# Mutating a minibinder against an SseB N-terminal domain protein

A tryptophan, with a tyrosine and a phenylalanine for company, marks the binding site on the SseB protein N-terminal domain-containing protein from Gimesia panareensis. The starting design, a 77-residue minibinder, lays its second helix across these rings, reaches nearby loops with its first helix, and pairs its two strands with strands of the target. All structures and binding effects here are computed predictions, not bench measurements.

Target: MTLNEVLAKYKDSPVGVSIVPMTRALENIEVYIPVLEAPSPETRKVTLKISKDKRGLSWAYFYTDRKEFSSAFPEGSKYVATPFKDAFNIIKSDSTFGGIFINRSPEMMYLIPKEVFDQVSETLDDKK

Starting binder and initial running best: MEINLTENHIKILESYVKRAEKYIKKQKDKDAKEKLLEIALENLEIMIDVMSNDGKDVYEVYAIPKKGGGVRLIPAN

Predicted starting complex, target first:
């Protein structure tokens, strides 16, 4: 199923019951991630924009296409494009993250809280 | 923490609440309804916090260019 098909089928499911089909839709996608500074040839460091929730846990922002990214940043923003799998593994490896916020339009928004990270990893490692 | 929500943020929150309510109403089991409501409220609180503080904090990683465009991300720590 495509990402749009998953979101349309599970649009009434606010609580992550669609995490397996959602992960299948994301596993081969490059995501757009907002950054303060583009990578430099000298340092190769990138500074991702994140937010903290009330618990003090960090949340990353992934946008599934340029349309979603441009809608969230109408004035523009620096970004990197990277495989979902690579970005997810980085976020999962750091226990200070509370989750990942996917997109920001009412139709395409989805939350991946850390409580389902193991299920995401298991799905990514499985052959379809 | 100061709450700072745009009109678009409010639309996203409204859409989430409507979808959560619709999904929870379909459940027949009382314990399942209560658990789903608790999760939906927690997610709503997280969404408000995250959207209010959008991009205020930073996280460092390394980036390696990919053939064909984009980058691979690697932990910095």
């Amino acid at each position: 199923m495509t990402l749009n098909e998953v979101l349309a089928k599970y649009k009434d499911s606010p609580v992550g019951v669609s995490i397996v089909p959602m992960t299948r839709a994301l596993e081969n996608i490059e995501v757009y991630i907002p950054v303060l500074e583009a990578p430099s040839p000298e340092t190769r460091k990138v500074t991702l924009k994140i937010s903290k929730d009330k618990r003090g846990l960090s949340w990353a922002y992934f946008y599934t296409d340029r349309k979603e990214f441009s809608s969230a940043f109408p004035e523009g923003s620096k970004y990197v494009a990277t495989p979902f799998k690579d970005a997810f593994n980085i976020i999962k490896s750091d226990s200070t993250f509370g989750g990942i916020f996917i997109n920001r339009s009412p139709e395409m928004m989805y939350l991946i809280p850390k409580e389902v990270f193991d299920q995401v990893s298991e799905t990514l490692d499985d052959k379809k | 923490m100061e709450i700072n929500l745009t009109e678009n943020h409010i639309k996203i929150l409204e859409s989430y609440v409507k979808r959560a309510e619709k999904y929870i109403k379909k459940q027949k089991d009382k314990d399942a309804k209560e658990k789903l409501l608790e999760i939906a409220l927690e997610n709503l609180e997280i969404m408000i916090d995250v959207m209010s503080n959008d991009g205020k904090d930073v996280y460092e990683v390394y980036a390696i260019p990919k053939k064909g465009g984009g980058v691979r991300l690697i932990p910095a720590n």

## Variant 1: E60Q, L73H

On the binder's strands, Glu60 forms a salt bridge with target Lys45, and Leu73 rests against target Thr82, Ala87 and Ile90. This variant is thought to leave the binder less able to bind the target. No reliable pose emerges. Losing the charge pair could be responsible, as could putting a polar ring on a largely nonpolar patch.

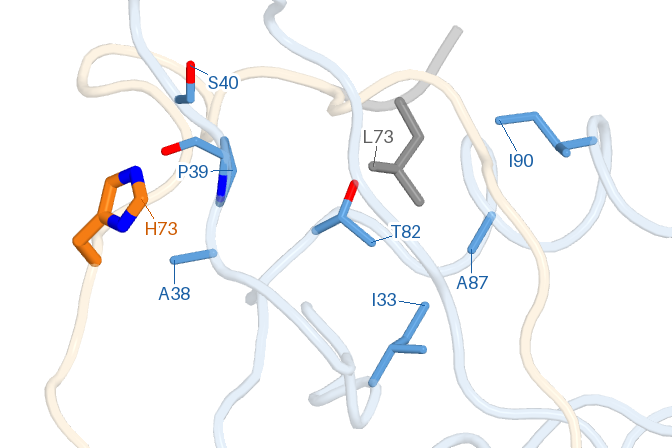
L73H overlaid on the earlier pose near target Thr82, Ala87 and Ile90, with the old side chain gray, the new one orange and target residues blue. These views use one predicted model apiece and draw its polar contacts as dashes; only those that persist from model to model count as bonds in the text.

## Variant 2: M1E, L73T

Binder Met1 has no lasting contact, while Leu73 covers the patch around target Ile90. With both mutations in place, the binder is predicted to underperform the running best. Its placement is again uncertain. Threonine, shorter and more polar than leucine, is the likelier cause, though it is not tested alone.

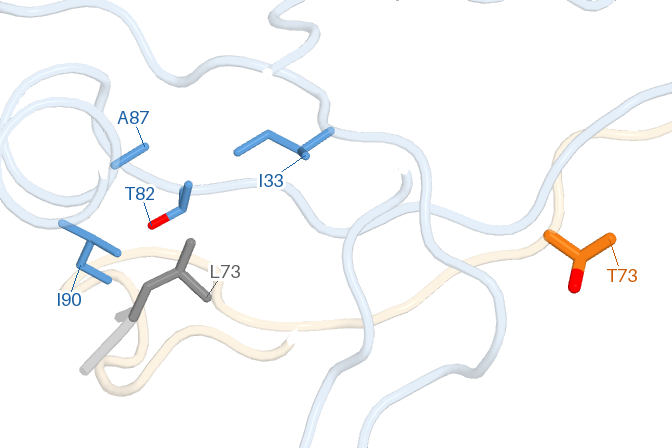
L73T overlaid on the earlier pose, with target Ile33, Thr82, Ala87 and Ile90.

## Variant 3: M51L, G70S

Binder Met51, in the second helix, touches target Phe101; binder Gly70, in the second strand, grazes target Ala81. The model says these mutations strengthen the interface, and both carry forward.

Leu51 keeps the phenylalanine contact, while Ser70 settles against Ala81 and hydrogen-bonds to target Glu30. This may secure the strand enough to offset losses, including binder Arg72's salt bridge to target Asp86, but leucine's lower flexibility could also help.

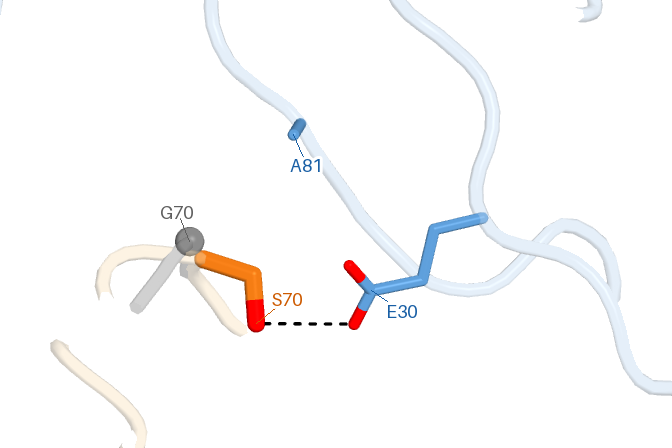
G70S beside target Glu30 and Ala81.

## Variant 4: E60S, I74L

Binder Glu60 pairs with target Lys45, and binder Ile74 only brushes target Ile90. The mutations likely make a looser binder than the running best. Leu74 stays peripheral, and Ser60 touches the lysine without a charge to offer it. The missing salt bridge is a plausible cause, and binder Tyr59 also loses its packing against target Leu48.

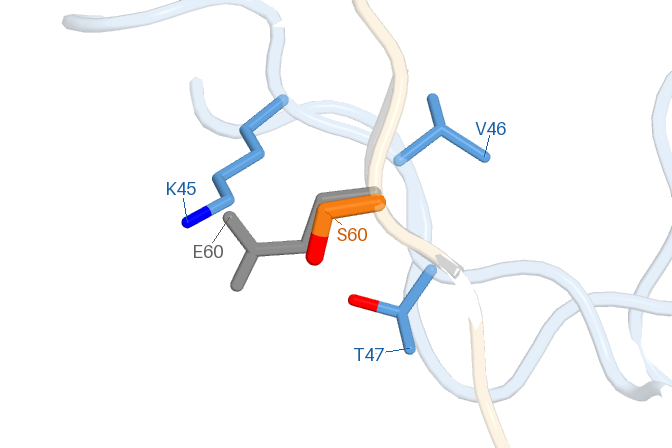
E60S with target Lys45, Val46 and Thr47.

## Variant 5: K22E, V71P, L73V

Binder Lys22, in the first helix, forms a salt bridge with target Asp12. In the second strand, Val71 pairs its backbone with target Ala81 and Leu73 meets target Ile90. The variant is thought to be far less able to bind.

Glu22 now faces a like charge, while Pro71 shifts to target Pro39 and Val73 to target Lys78. Proline lacks the amide hydrogen used in strand pairing, so a displaced strand may compound the repulsion.

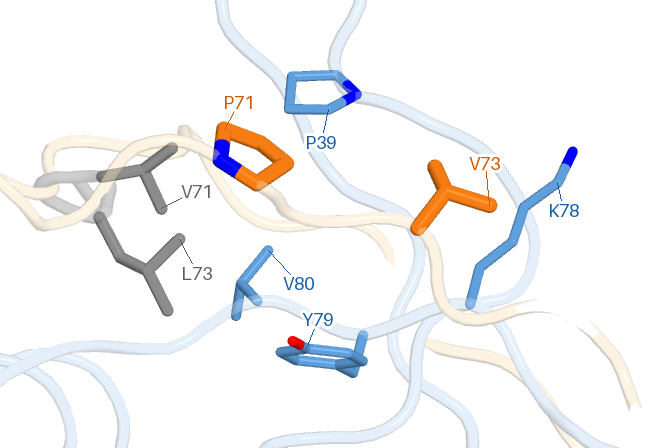
V71P and L73V near target Pro39 and Lys78, with the old binder overlaid on the new pose.

## Variant 6: K11E, K22R, R72K

Binder Lys22 pairs with target Asp12. Binder Lys11 merely skims target Pro106, as binder Arg72 does target Thr82 and Asp86. With these mutations in place, the binder roughly matches the running best in prediction, and they are not kept. Arg22 preserves the salt bridge and the other positions stay marginal, suggesting that either positive side chain serves.

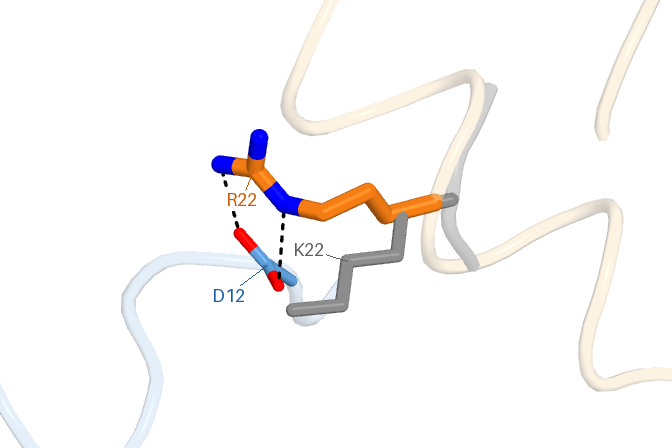
K22R opposite target Asp12.

## Variant 7: Y23L, D49N, L73N

Binder Tyr23 leans on target Ser13 and Pro14, binder Asp49 hydrogen-bonds to the backbone of target Lys54, and binder Leu73 sits by target Ile90. The model says the mutations greatly weaken the interface. It finds no dependable pose, so contacts cannot assign the cause. Polar Asn73 is one suspect, in keeping with the histidine and threonine variants.

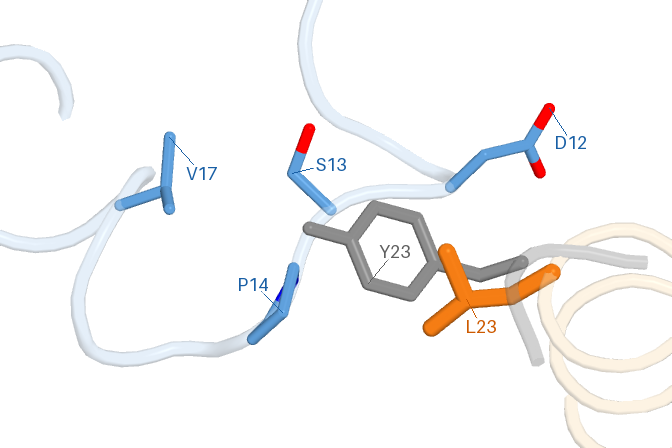
Y23L near target Asp12, Ser13 and Pro14.

## Variant 8: H9D, N43R, V58T

In the binder's helices, His9 hardly reaches target Arg104 and Asn43 touches target Leu111; its first strand sets Val58 against target Thr47. These mutations likely make a tighter binder, which becomes the running best.

Asp9 gains a salt bridge to Arg104. Arg43 keeps the leucine contact and hydrogen-bonds to the backbone of target Pro14, as suits a long side chain with a polar tip. Thr58 adds contact with target Leu36. Any of these could contribute.

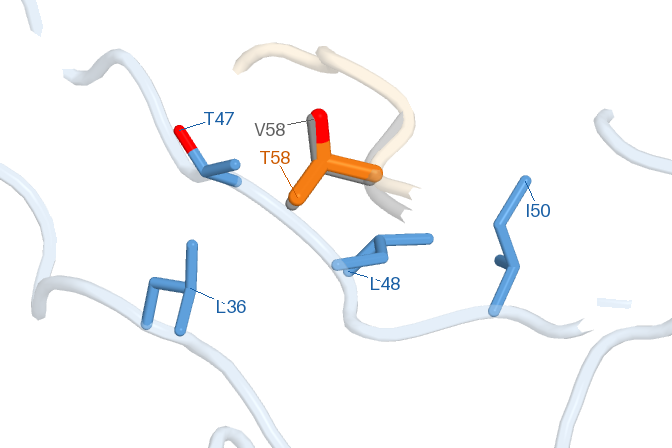
V58T with target Leu36 and Thr47.

## Variant 9: R19K, L73Y

Binder Arg19 lies along target Lys11 and Pro14, hydrogen-bonding to the former's backbone. Binder Leu73 spans target Thr82, Ala87 and Ile90. The variant is expected to be less able to bind.

Lys19 bonds to the backbone of target Pro106 instead, and Tyr73 retains only Ile90. The ring may fit this patch less well than leucine, though the change in the first helix could matter too.

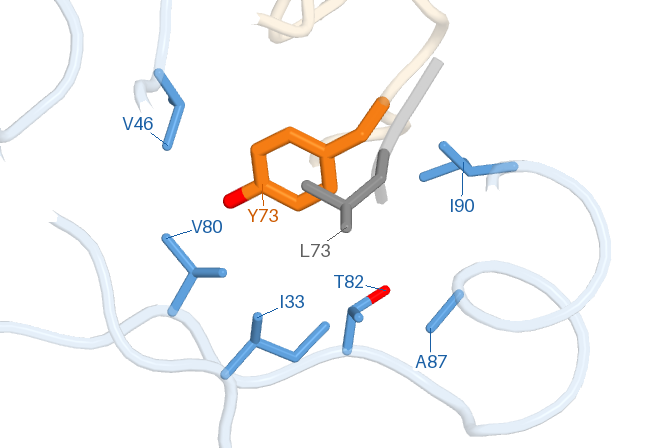
L73Y among target Thr82, Ala87 and Ile90.

## Variant 10: A40L, Y59G, P75H

Binder Tyr59, in the first strand, nestles among target Leu48, Ile50 and Phe97 and hydrogen-bonds to target Asp94. Binder Ala40 and Pro75 lightly touch target Val15 and Ile90, respectively. With the mutations in place, the binder is predicted to fall far below the running best.

Leu40 and His75 find no stable partners. Gly59 keeps the backbone pairing with Leu48 but loses all that the ring and hydroxyl supply, probably the main cost.

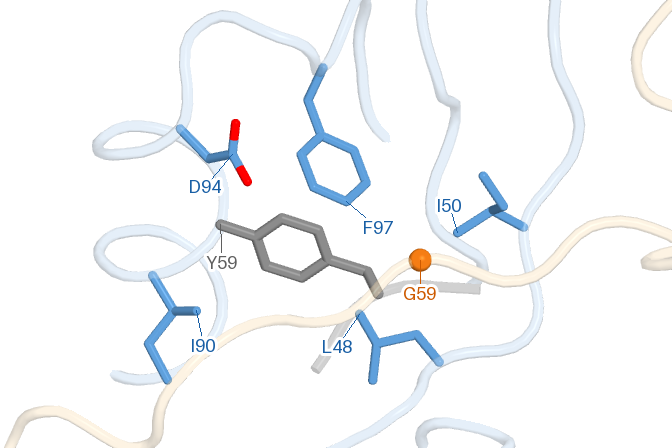
Y59G with target Leu48, Ile50, Asp94 and Phe97.

## Variant 11: I39M, R43E, L51I

Along the binder's second helix, Ile39 grazes target Val15, Arg43 engages target Pro14 and Leu111, and Leu51 meets target Phe101 and Arg104. The model says these mutations weaken the interface sharply.

Ile51 keeps leucine's partners, but Met39 and Glu43 hold none. Charged glutamate cannot donate a hydrogen bond to a backbone carbonyl as arginine can, making position 43 the leading suspect.

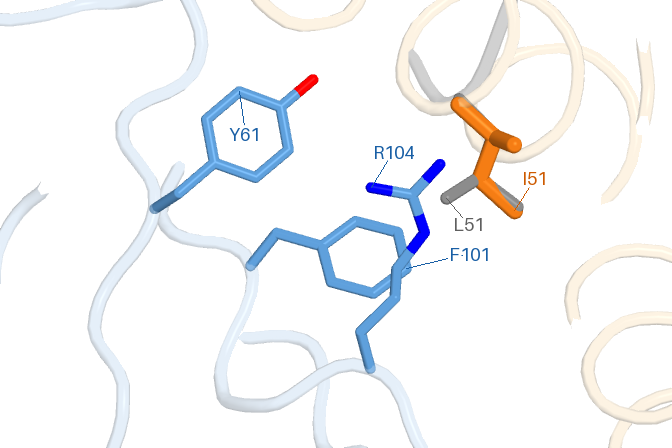
L51I beside target Tyr61, Phe101 and Arg104.

## Variant 12: K11Q, Y23F, V50T

Binder Val50 sits against target Trp59, Tyr61 and Phe101. Binder Tyr23 contacts target Asp12, Ser13 and Val15, while binder Lys11 skims target Pro106. The mutations likely give a looser binder than the running best.

Gln11 stays marginal and Phe23 adds target Pro14. Thr50 keeps its backbone bonds but trades packing against Tyr61 for target Asp53, and binder Leu51 loses Phe101. A hydroxyl may be unwelcome on this aromatic surface.

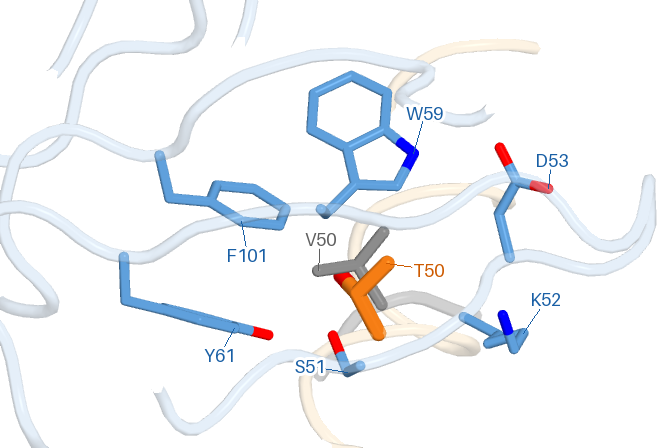
V50T with target Asp53, Trp59, Tyr61 and Phe101.

## Variant 13: A63P, L73V

Binder Ala63 touches target Pro39 and pairs its backbone with target Arg44; binder Leu73 occupies the target's Ile90 patch. This variant is thought to leave the binder less able to bind.

Pro63 touches target Arg44 and Lys45 without the backbone bond, and Val73 moves to target Ala38 and Pro39. Interrupted pairing and a shorter side chain may together let the strands slip.

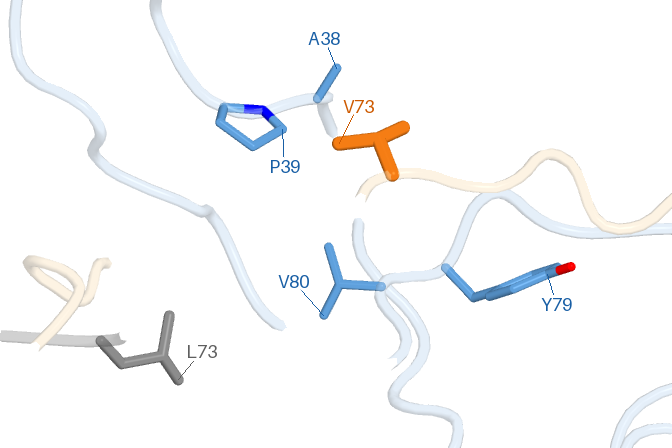
L73V near target Ala38 and Pro39, with the old binder overlaid on the new pose.

## Variant 14: R19S, V61R

Binder Arg19 holds target Lys11 and Pro14, and binder Val61 tucks among target Val46, Leu48 and Ile90. With both mutations in place, the modelled binder underperforms the running best.

Ser19 hydrogen-bonds to target Asp12. Arg61 keeps its strand pairing and gains a salt bridge to target Asp94, but stops packing against Val46 and Leu48. The new polar bonds apparently fail to repay the lost packing.

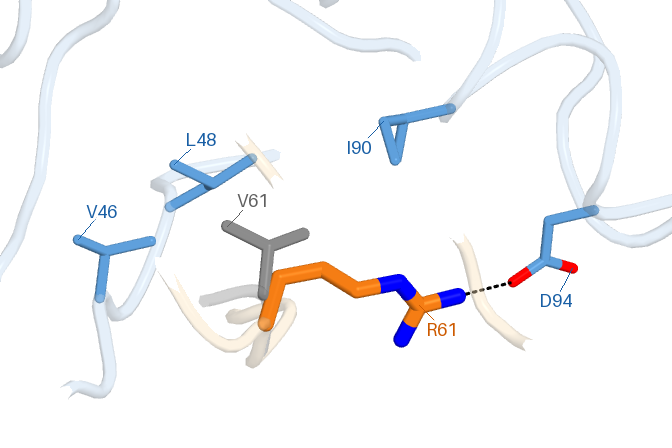
V61R with target Val46, Leu48, Ile90 and Asp94.

## Variant 15: Y16M, M47F

Binder Tyr16 touches target Pro14 and Met109, while binder Met47 reaches target Phe101, Met109 and Leu111. The model says the pair greatly weakens the interface.

Met16 loses Pro14, Phe47 loses Leu111, and binder Ile12 and Ser15 also shed contacts. A rigid ring may not follow the surface as flexible Met47 does, although removing the tyrosine could be just as costly.

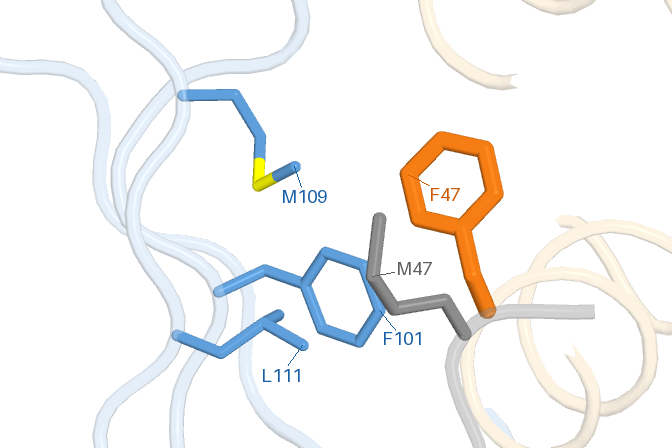
M47F against target Phe101, Met109 and Leu111.

## Variant 16: N53D, D54N

Where the binder's second helix ends, Asn53 hydrogen-bonds to target Ser51 and Lys52, and Asp54 touches target Tyr61 and forms a salt bridge with target Arg104. The swap likely makes a tighter binder, and it carries forward.

Binder Asp53 now rests against Ser51 and hydrogen-bonds to it, while Asn54 hydrogen-bonds to Ser51 and Arg104. The backbone of binder Gly55 engages Ser51 and Tyr61, and binder Lys56 takes over its pairing with target Ile50. A better-seated loop may outweigh the lost salt bridge.

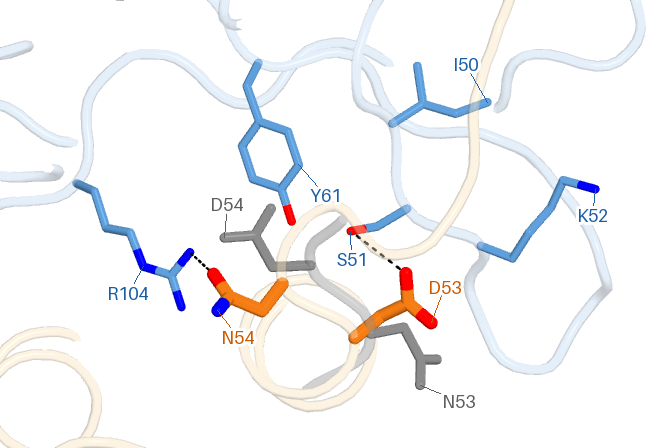
N53D and D54N with target Ser51, Lys52, Tyr61 and Arg104.

## Variant 17: S15A, E34K

Binder Ser15 touches target Pro106, while binder Glu34 has no regular partner. The variant is thought to be about as able to bind, and the running best stands. Ala15 only grazes the proline and Lys34 remains unengaged, suggesting that neither position contributes much.

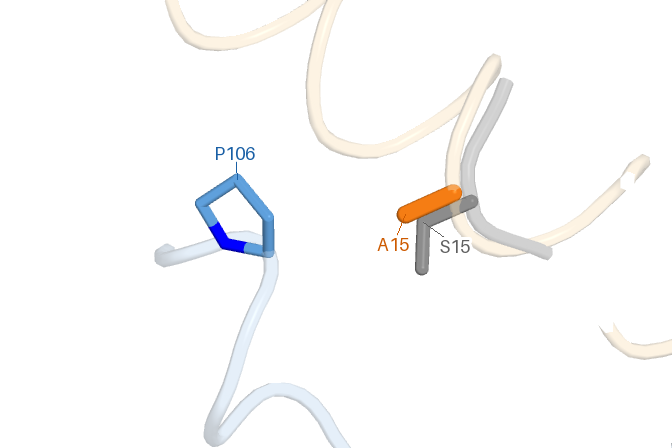
S15A beside target Pro106.

## Variant 18: M47R, V71I

Binder Met47 lies against target Phe101, Met109 and Leu111; binder Val71 touches target Val80 and pairs with target Ala81. With these mutations in place, the binder is predicted to trail the running best by far. No trustworthy pose results. Burying a charge at position 47 is a plausible cause, but the bulkier Ile71 cannot be excluded.

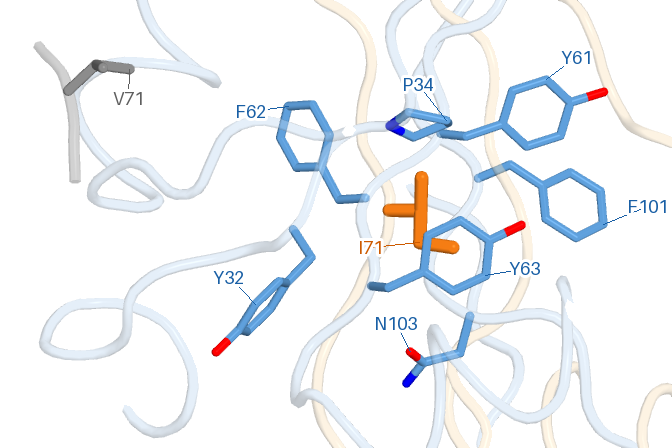
V71I overlaid on the earlier pose, with target residues including Tyr32, Pro34, Tyr61 and Phe101.

## What the predictions favor

The overall best is variant 16, which carries H9D, N43R, M51L, N53D, D54N, V58T and G70S. It is predicted to bind far better than the starting design, with a confidently modelled interface.

Final binder: MEINLTENDIKILESYVKRAEKYIKKQKDKDAKEKLLEIALERLEIMIDVLSDNGKDTYEVYAIPKKGGSVRLIPAN

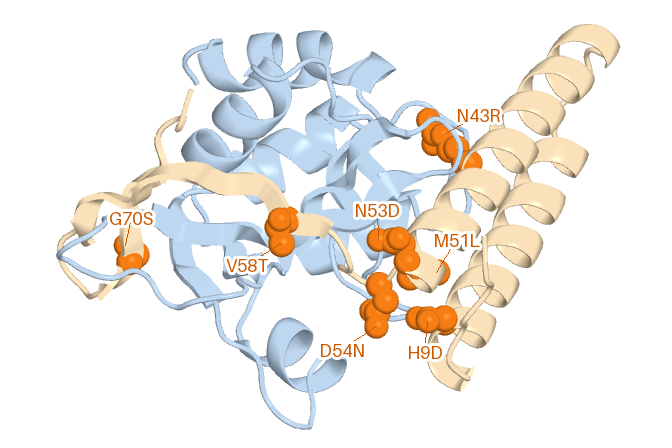
The final complex, with the target pale blue, the binder pale orange and side chains that differ from the start as orange spheres.

Because the mutations come in groups, preferences at single positions are inferences. The predictions favor nonpolar side chains on the binder's second helix, with Met47, Val50 and Leu51 covering the surface around target Trp59, Phe101 and Leu111. On the binder's strands they favor aromatic Tyr59, compact Val61 and Leu73 against the region of target Leu48 and Ile90. Every variant that replaces Leu73 fares worse, whether the newcomer is smaller, larger or more polar.

Around these patches, the model prefers complementary polar groups: acids at binder positions 9 and 60 facing target Arg104 and Lys45, a positive charge at 22 facing target Asp12, and arginines at 19 and 43 reaching the target backbone. Binder Asp53, Asn54 and Ser70 supply further hydrogen bonds. The predictions argue against proline at the strand-pairing positions 63 and 71, against removing the ring at 59, and against polar or charged side chains at 47, 50, 61 and 73.